# Shaping a minibinder for an Aromatoleum regulator

A tryptophan near the end of the target chain offers a binder both a broad ring to lean on and a backbone to hydrogen-bond with. It belongs to a helix-turn-helix transcriptional regulator from Aromatoleum.

The target, possibly one domain of the protein: MDTAMHEAATSKVITLSPQAEAAIVFWSAPMDSMHTAQTVCAVTGMAFNTLTNWRSQGEGPKSVRRGGRAYYRKSDVLAWMQGE

The starting 64-residue minibinder: SEEEIERILEEMERLADNNDDYRFLRFARQLVAEFLSAGLIEIAIERARNQFLVFLRLRRRRRR

Predicted starting complex, target first:
């Protein structure tokens, strides 16, 4: 059983903070899934202003604009966390 | 292992030297503890590793 969060959580009630829940959703999502800046902040621990300032300066995880909002692909966020 | 989590958190505590660092560390400790208490050990370990990398990137950026 290599999906312990899976079956253990299913067999008992687990209460997590909104930040922890967002992180689990991110962790479980497909690698090509798209996420908001709010979710990226919950996952990385970055302050929202830090993430948005870095985006305007061309730094931080890659973002994609759709409908005037910035979205972040899971794979890009992970690559950013692991790279320089 | 769970010992890796403690080592990672202790290293961030050793490096922290400003309020932004302390806030980041508090956030990191809180979420890792939540995952551990829920029995999500592998997720907790991966979380700690990723948080350490982000911590270092945030500190490097501030040195500029």
């Amino acid at each position: 059983m290599d999906t312990a969060m899976h079956e253990a959580a299913t067999s008992k009630v687990i209460t997590l903070s909104p930040q922890a829940e967002a992180a689990i959703v991110f962790w479980s999502a497909p690698m090509d899934s798209m996420h908001t800046a709010q979710t990226v902040c919950a996952v990385t621990g970055m302050a929202f202003n830090t993430l948005t300032n870095w985006r305007s300066q061309g730094e931080g995880p890659k973002s994609v604009r759709r409908g005037g909002r910035a979205y972040y692909r899971k794979s890009d966020v992970l690559a950013w966390m692991q790279g320089e | 292992s769970e010992e890796e989590i403690e080592r990672i958190l202790e290293e961030m505590e050793r490096l922290a030297d400003n309020n932004d660092d302390y806030r980041f560390l508090r956030f990191a400790r809180q979420l890792v503890a939540e995952f551990l208490s829920a029995g999500l050990i592998e997720i907790a370990i991966e979380r700690a590793r990723n948080q350490f990398l982000v911590f270092l990137r945030l500190r490097r950026r501030r040195r500029r």

Every structure and binding verdict here comes from computation, not experiment. Swaps are always in the binder, and each variant is built on and compared with the baseline, the best design so far.

## Leu40→Phe, Leu58→Met, Arg61→His

Binder Leu40 grazes target Ile24, while Leu58 and Arg61 lie against target Trp54, the arginine also pairing with Glu59. What happens with phenylalanine, methionine and histidine in their places?

Predicted affinity is far higher, and this becomes the baseline. Phe40 brushes target Leu16, Met58 and His61 keep Trp54 company, and a hydrogen bond replaces the salt bridge. The fit around Trp54 may improve, though no swap earns individual credit.

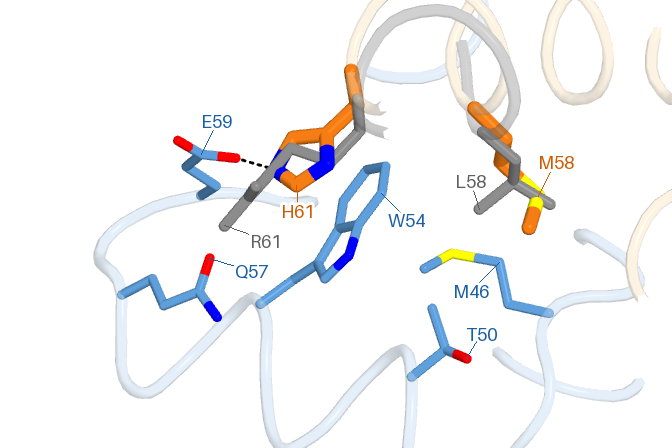
Arg61→His and Leu58→Met near target Trp54 and Glu59, with old side chains gray, new ones orange and target residues blue. In every panel, a dashed line is a polar contact in that particular model; the text follows the consensus of the predictions, so the two can differ.

## Phe24→Tyr, Leu53→Phe

Binder Phe24 rests on target Gly45, and Leu53 on target Met81 and Gln82. How do larger side chains fare?

The variant underperforms badly in silico. Those contacts persist, and Tyr24 adds a hydrogen bond to the target's Thr44 backbone, so the contacts leave the loss unexplained.

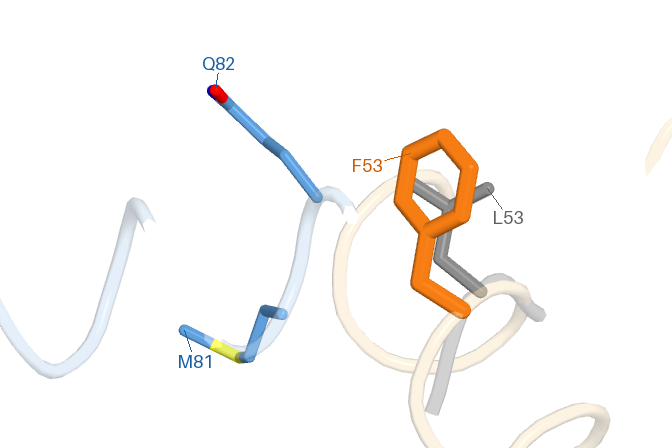
Leu53→Phe beside target Met81 and Gln82.

## Glu34→Ser, Phe35→Gly, Arg57→Gln

Binder Glu34 hydrogen-bonds to target Ser17, Phe35 covers target Ala20, Ala23 and Ile24, and Arg57 engages target Trp80. What if all three shrink?

Predicted affinity is far lower, and the binder cannot be placed reliably. Glycine removes a hydrophobic side chain and may loosen the helix, but the other swaps could also contribute.

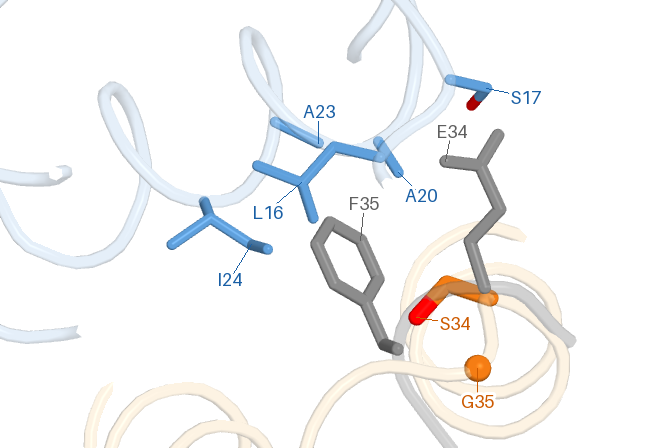
Glu34→Ser and Phe35→Gly near target Ser17, Ala20 and Ile24.

## Arg47→Gln

Binder Arg47 touches target Val43 and hydrogen-bonds to the backbone there and at Ala42. What does a neutral amide do here?

It outperforms the baseline by a wide margin in silico and is kept. Gln47 preserves those contacts and adds a hydrogen bond to target Trp27, which binder Asn50 now also touches. A shorter, uncharged side chain probably suits these largely nonpolar surroundings.

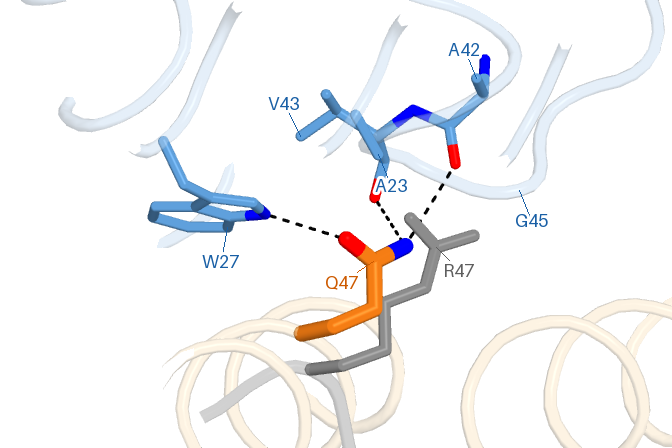
Arg47→Gln among target Trp27, Ala42 and Val43.

## Glu34→Asp, Ala38→Gly, Glu46→Leu

Binder Glu34 meets target Ser17 and Ala20, Ala38 skims target Leu16, and Glu46 leans on target Trp27. What comes of trimming two and making the third hydrophobic?

Predicted affinity is lower. Leu46 stays on Trp27, but Gly38 loses touch, and Asp34 bonds to Ser17 without reaching its backbone or Ala20. Shorter reach may be the cost.

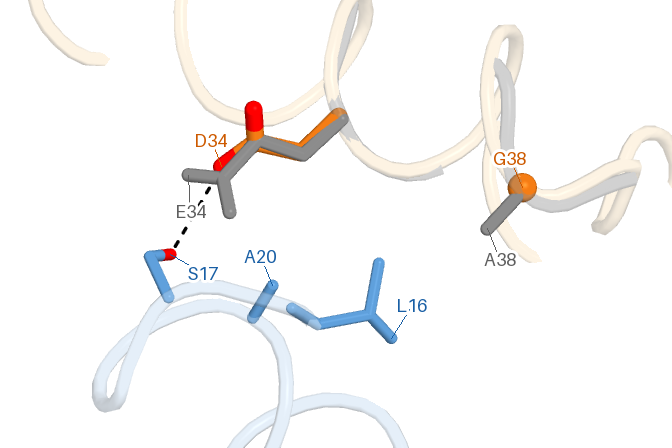
Glu34→Asp and Ala38→Gly near target Leu16, Ser17 and Ala20.

## Asp20→Glu, Phe24→Gln, Phe27→Arg

Binder Asp20 has no lasting partner, Phe24 lies over target Thr44 and Gly45, and Phe27 grazes Gly45. What if the acid lengthens and both rings give way to polar groups?

Predicted affinity is about level, so the baseline stands. Glu20 stays free and Gln24 only brushes Gly45, but Arg27 hydrogen-bonds to that glycine's backbone, perhaps offsetting the lost packing.

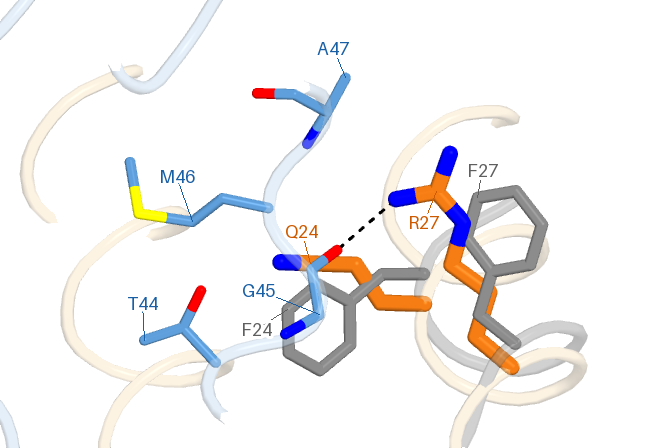
Phe27→Arg and Phe24→Gln beside target Thr44 and Gly45.

## Phe40→Tyr, Gln47→Glu

Binder Phe40 sits against target Ile24, and Gln47 links target Trp27 with the Ala42 and Val43 backbone. How much do a hydroxyl and a charge matter?

In silico, the variant underperforms severely. Tyr40 keeps Ile24, and Glu47 keeps the Trp27 bond but loses the backbone bonds. A likely reason is that a carboxylate cannot donate hydrogen bonds and is costly to bury.

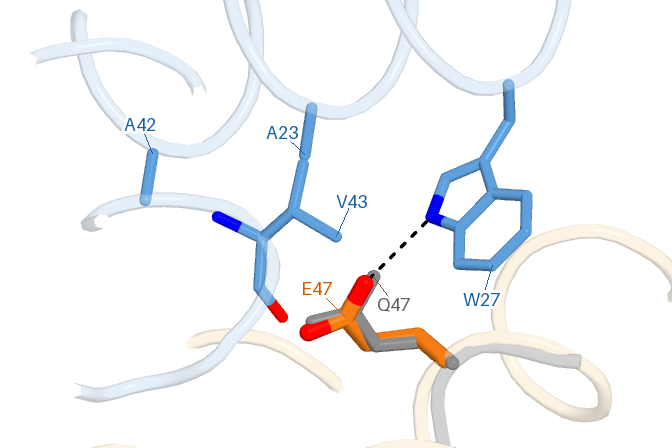
Gln47→Glu among target Trp27, Ala42 and Val43.

## Ala38→Phe, Glu46→Asn

Binder Ala38 hardly reaches target Leu16, and Glu46 rests on target Trp27. What do a large ring and a short amide change?

Predicted affinity barely moves, and neither swap is kept. Phe38 spreads over target Ile14, Thr15 and Leu16, while Asn46 stays on Trp27. Extra contact at this edge seems to bring little.

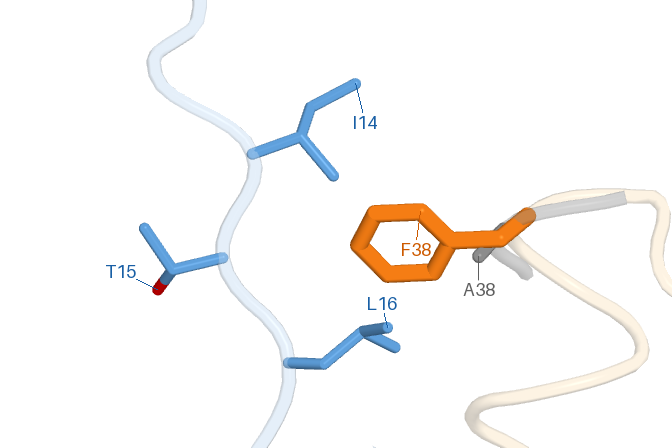
Ala38→Phe beside target Ile14, Thr15 and Leu16.

## Asp20→Glu, Gln47→Thr, Asn50→His

Binder Asp20 is unengaged, Gln47 bonds to target Trp27, Ala42 and Val43, and Asn50 meets target Trp27, Met81 and Gln82. Where does reworking this network lead?

To higher predicted affinity and a new baseline. Thr47 keeps the Trp27 bond, while binder Gln51 takes over the backbone bonds. His50 retains the asparagine's contacts, and Glu20 grazes target Thr50. Sharing the bonds between neighbors may help, though the swaps are not separated.

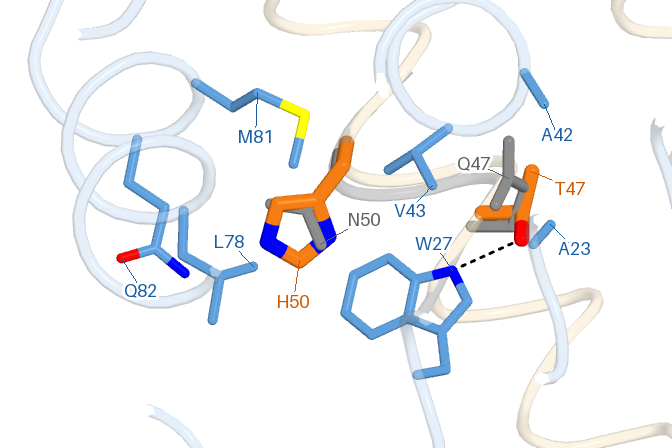
Asn50→His and Gln47→Thr near target Trp27, Val43, Met81 and Gln82.

## Ile43→Val, Arg57→Gln, Arg60→Asn

Binder Ile43 touches target Ile24 and Trp27, Arg57 touches target Trp54 and Trp80, and Arg60 has no steady partner. What follows from shortening each?

The variant underperforms heavily in silico. Gln57 keeps the Trp80 backbone bond but leaves Trp54, Val43 disengages, and binder Thr47 and His50 lose Trp27. Loosening around that ring is a plausible cause.

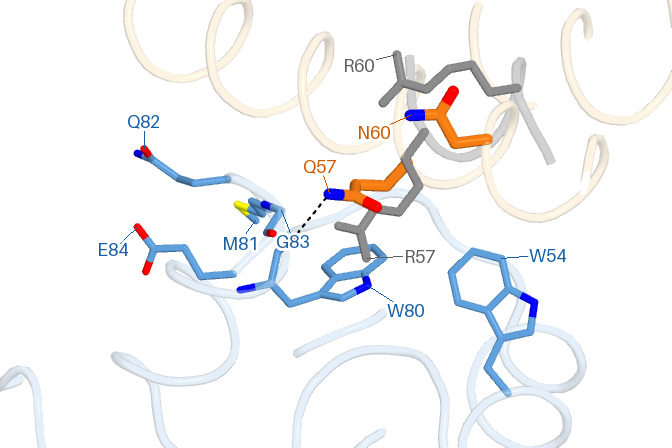
Arg57→Gln and Arg60→Asn near target Trp54, Trp80 and Met81.

## Phe24→Gln

Binder Phe24 covers target Gly45. What does glutamine do on its own?

Predicted affinity is far lower. Gln24 finds no stable contact, and bonds to target Trp27 and Gln82 vanish elsewhere. Glycine leaves backbone exposed, which probably suits a flat ring. Arg27 may have cushioned this same swap earlier, although that baseline differs.

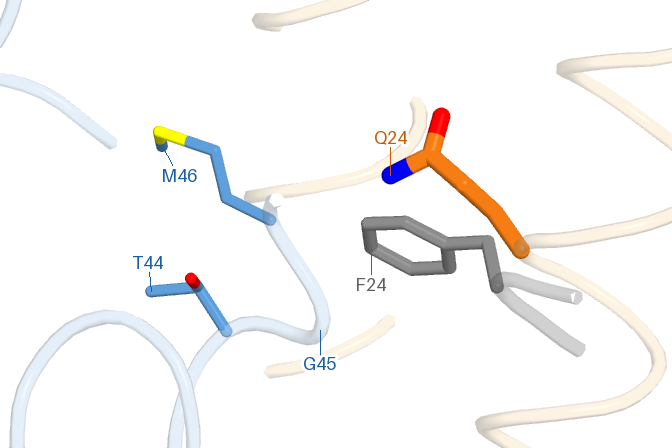
Phe24→Gln beside target Thr44, Gly45 and Met46.

## Glu20→Leu, Gln51→Asn, Arg57→Met

Binder Glu20 skims target Thr50, Gln51 bonds to the target backbone at Ala42 and Val43, and Arg57 does so at Trp80. How do two hydrophobic residues and a shorter amide compare?

They underperform greatly in silico, leaving no dependable model of the complex. Methionine cannot replace arginine's hydrogen bond, which may be part of the reason.

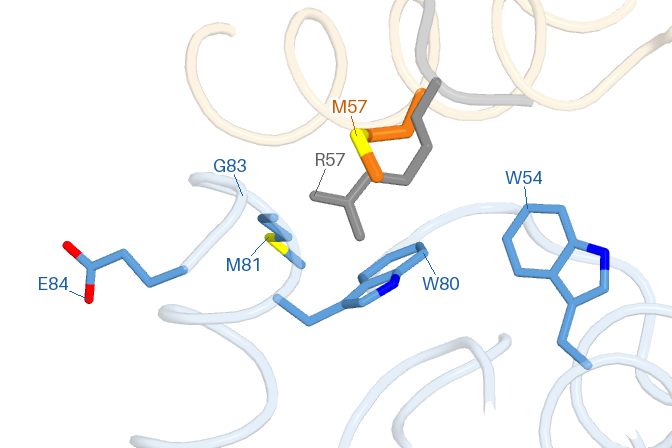
Arg57→Met near target Trp54 and Trp80.

## Phe24→Trp, Leu31→Ile, Glu46→Arg

Binder Phe24, Leu31 and Glu46 touch target Gly45, Ala20 and Trp27, respectively. What of a bigger ring, a shifted branch and a reversed charge?

Predicted affinity ends up much lower. Trp24 extends to target Met46, Ile31 moves to target Gln19, and Arg46 stays on Trp27. Binder Ile43 loses Trp27 and Gln51 loses target Val43, suggesting a disturbed fit.

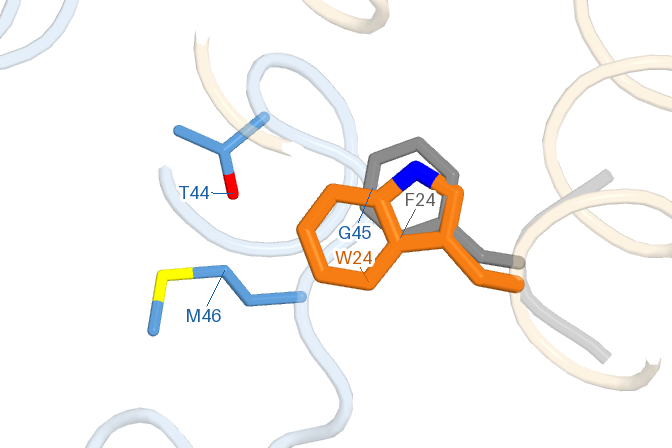
Phe24→Trp beside target Gly45 and Met46.

## Gln51→Ile

Binder Gln51 bonds to the target's Ala42 and Val43 backbone and lies against Val43 and Thr44. What happens without its amide?

The variant roughly ties in silico and is set aside. Ile51 only brushes Val43 and Thr44, and binder Thr47 loses its Trp27 bond. These hydrogen bonds may barely repay the cost of shedding water.

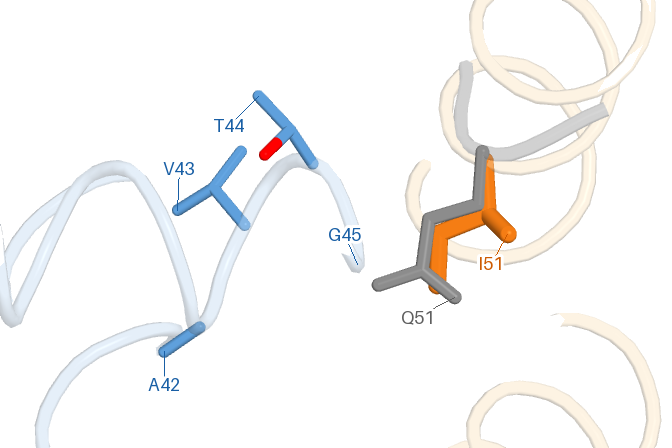
Gln51→Ile near target Ala42, Val43 and Thr44.

## Val32→Leu, Phe35→Leu

Binder Val32 makes no steady target contact, while Phe35 spans target Ala20, Ala23 and Ile24. How does leucine do at both?

Predicted affinity is higher, and both swaps join the baseline. Leu32 remains off the interface, Leu35 keeps Ala20 and Ile24, and binder Glu34 gains target Leu16 and Ala20 as His50 gains target Leu78. The smaller residue may let the helices settle, or Leu32 may act within the binder.

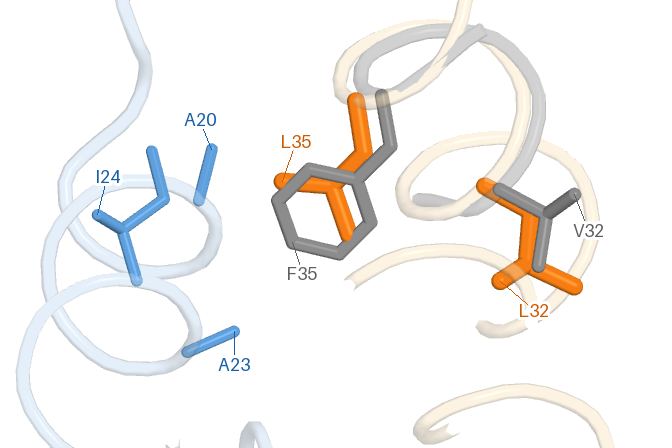
Phe35→Leu and Val32→Leu with target Ala20, Ala23 and Ile24.

## Ala38→Gly

Binder Ala38 just reaches target Leu16. Does its methyl group matter?

Predicted affinity is essentially unchanged, and alanine stays. Gly38 grazes target Ile14, and binder Phe40 picks up Leu16. As with phenylalanine earlier, this position appears tolerant.

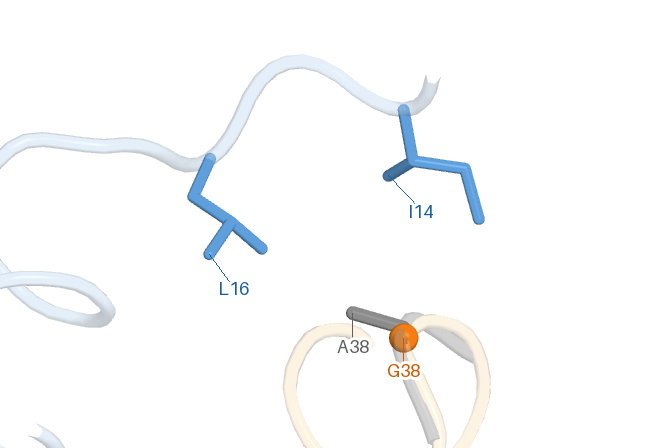
Ala38→Gly near target Ile14 and Leu16.

## Phe24→Ser, Val54→Leu, His61→Phe

Binder Phe24 covers target Thr44 and Gly45, Val54 nestles among target Thr44, Trp80 and Met81, and His61 meets target Trp54 and Glu59. What does redistributing their bulk do?

The result underperforms sharply in silico. Leu54 keeps its neighbors, but Ser24 loses contact and Phe61 holds Trp54 without the Glu59 bond. Either loss could contribute.

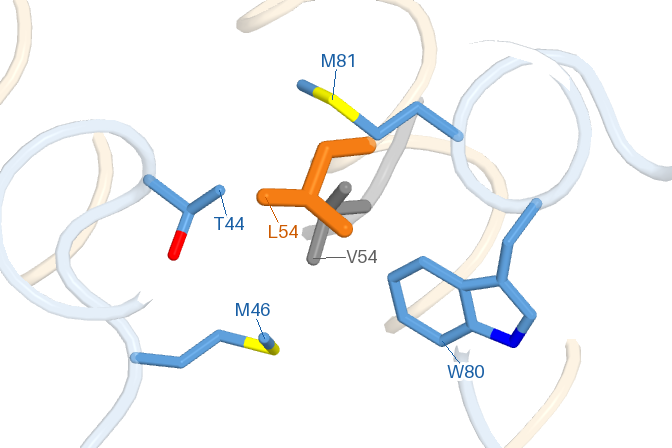
Val54→Leu among target Thr44, Trp80 and Met81.

## Arg57→Ala

Binder Arg57 lies along target Trp80 and hydrogen-bonds to its backbone. What if only a methyl remains?

Predicted affinity is much lower. Ala57 has no lasting contact, and other binder contacts at target Ala42 and Thr44 slip. Arginine probably supplies both reach and a hydrogen-bond donor.

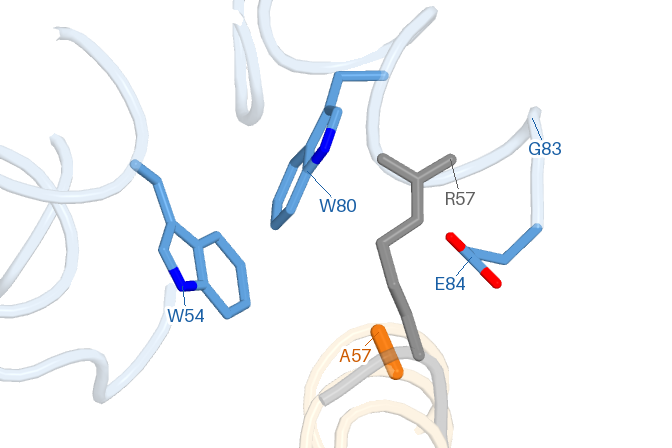
Arg57→Ala near target Trp54 and Trp80.

## What this target wants

The best design, far above the start in predicted affinity and with a confidently modelled interface, carries Asp20→Glu, Val32→Leu, Phe35→Leu, Leu40→Phe, Arg47→Thr (by way of glutamine), Asn50→His, Leu58→Met and Arg61→His.

Its sequence: SEEEIERILEEMERLADNNEDYRFLRFARQLLAELLSAGFIEIAIETARHQFLVFLRMRRHRRR

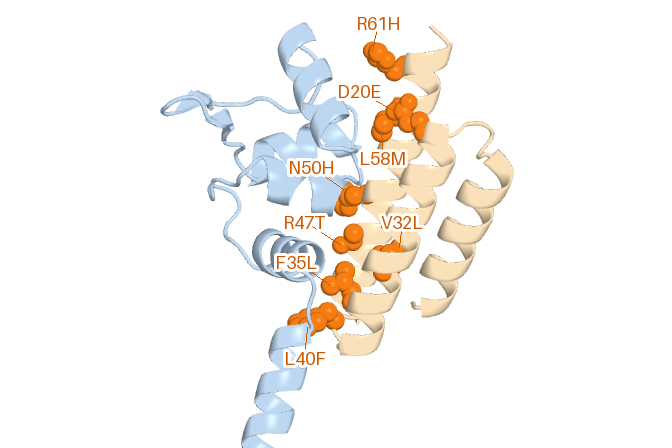
The final complex, with the target pale blue, the binder pale orange and side chains changed from the start as orange spheres.

The predictions most clearly favor binder Phe24 over target Gly45, Arg57 along target Trp80, and a neutral polar residue at binder position 47 beside target Trp27, each supported by a single swap.

With less certainty, since the swaps come in groups, they favor hydrophobic Leu35 and Ile43 against target Ile24, the long acid Glu34 at target Ser17, His50 between target Trp27 and Met81, and Met58 and His61 on target Trp54. Binder position 38 tolerates varied sizes, and position 51 accepts isoleucine.

They disfavor a charge at binder position 47, glutamine alone in place of Phe24, and cutting Arg57 back. Added contacts or hydrogen bonds do not by themselves ensure higher predicted affinity.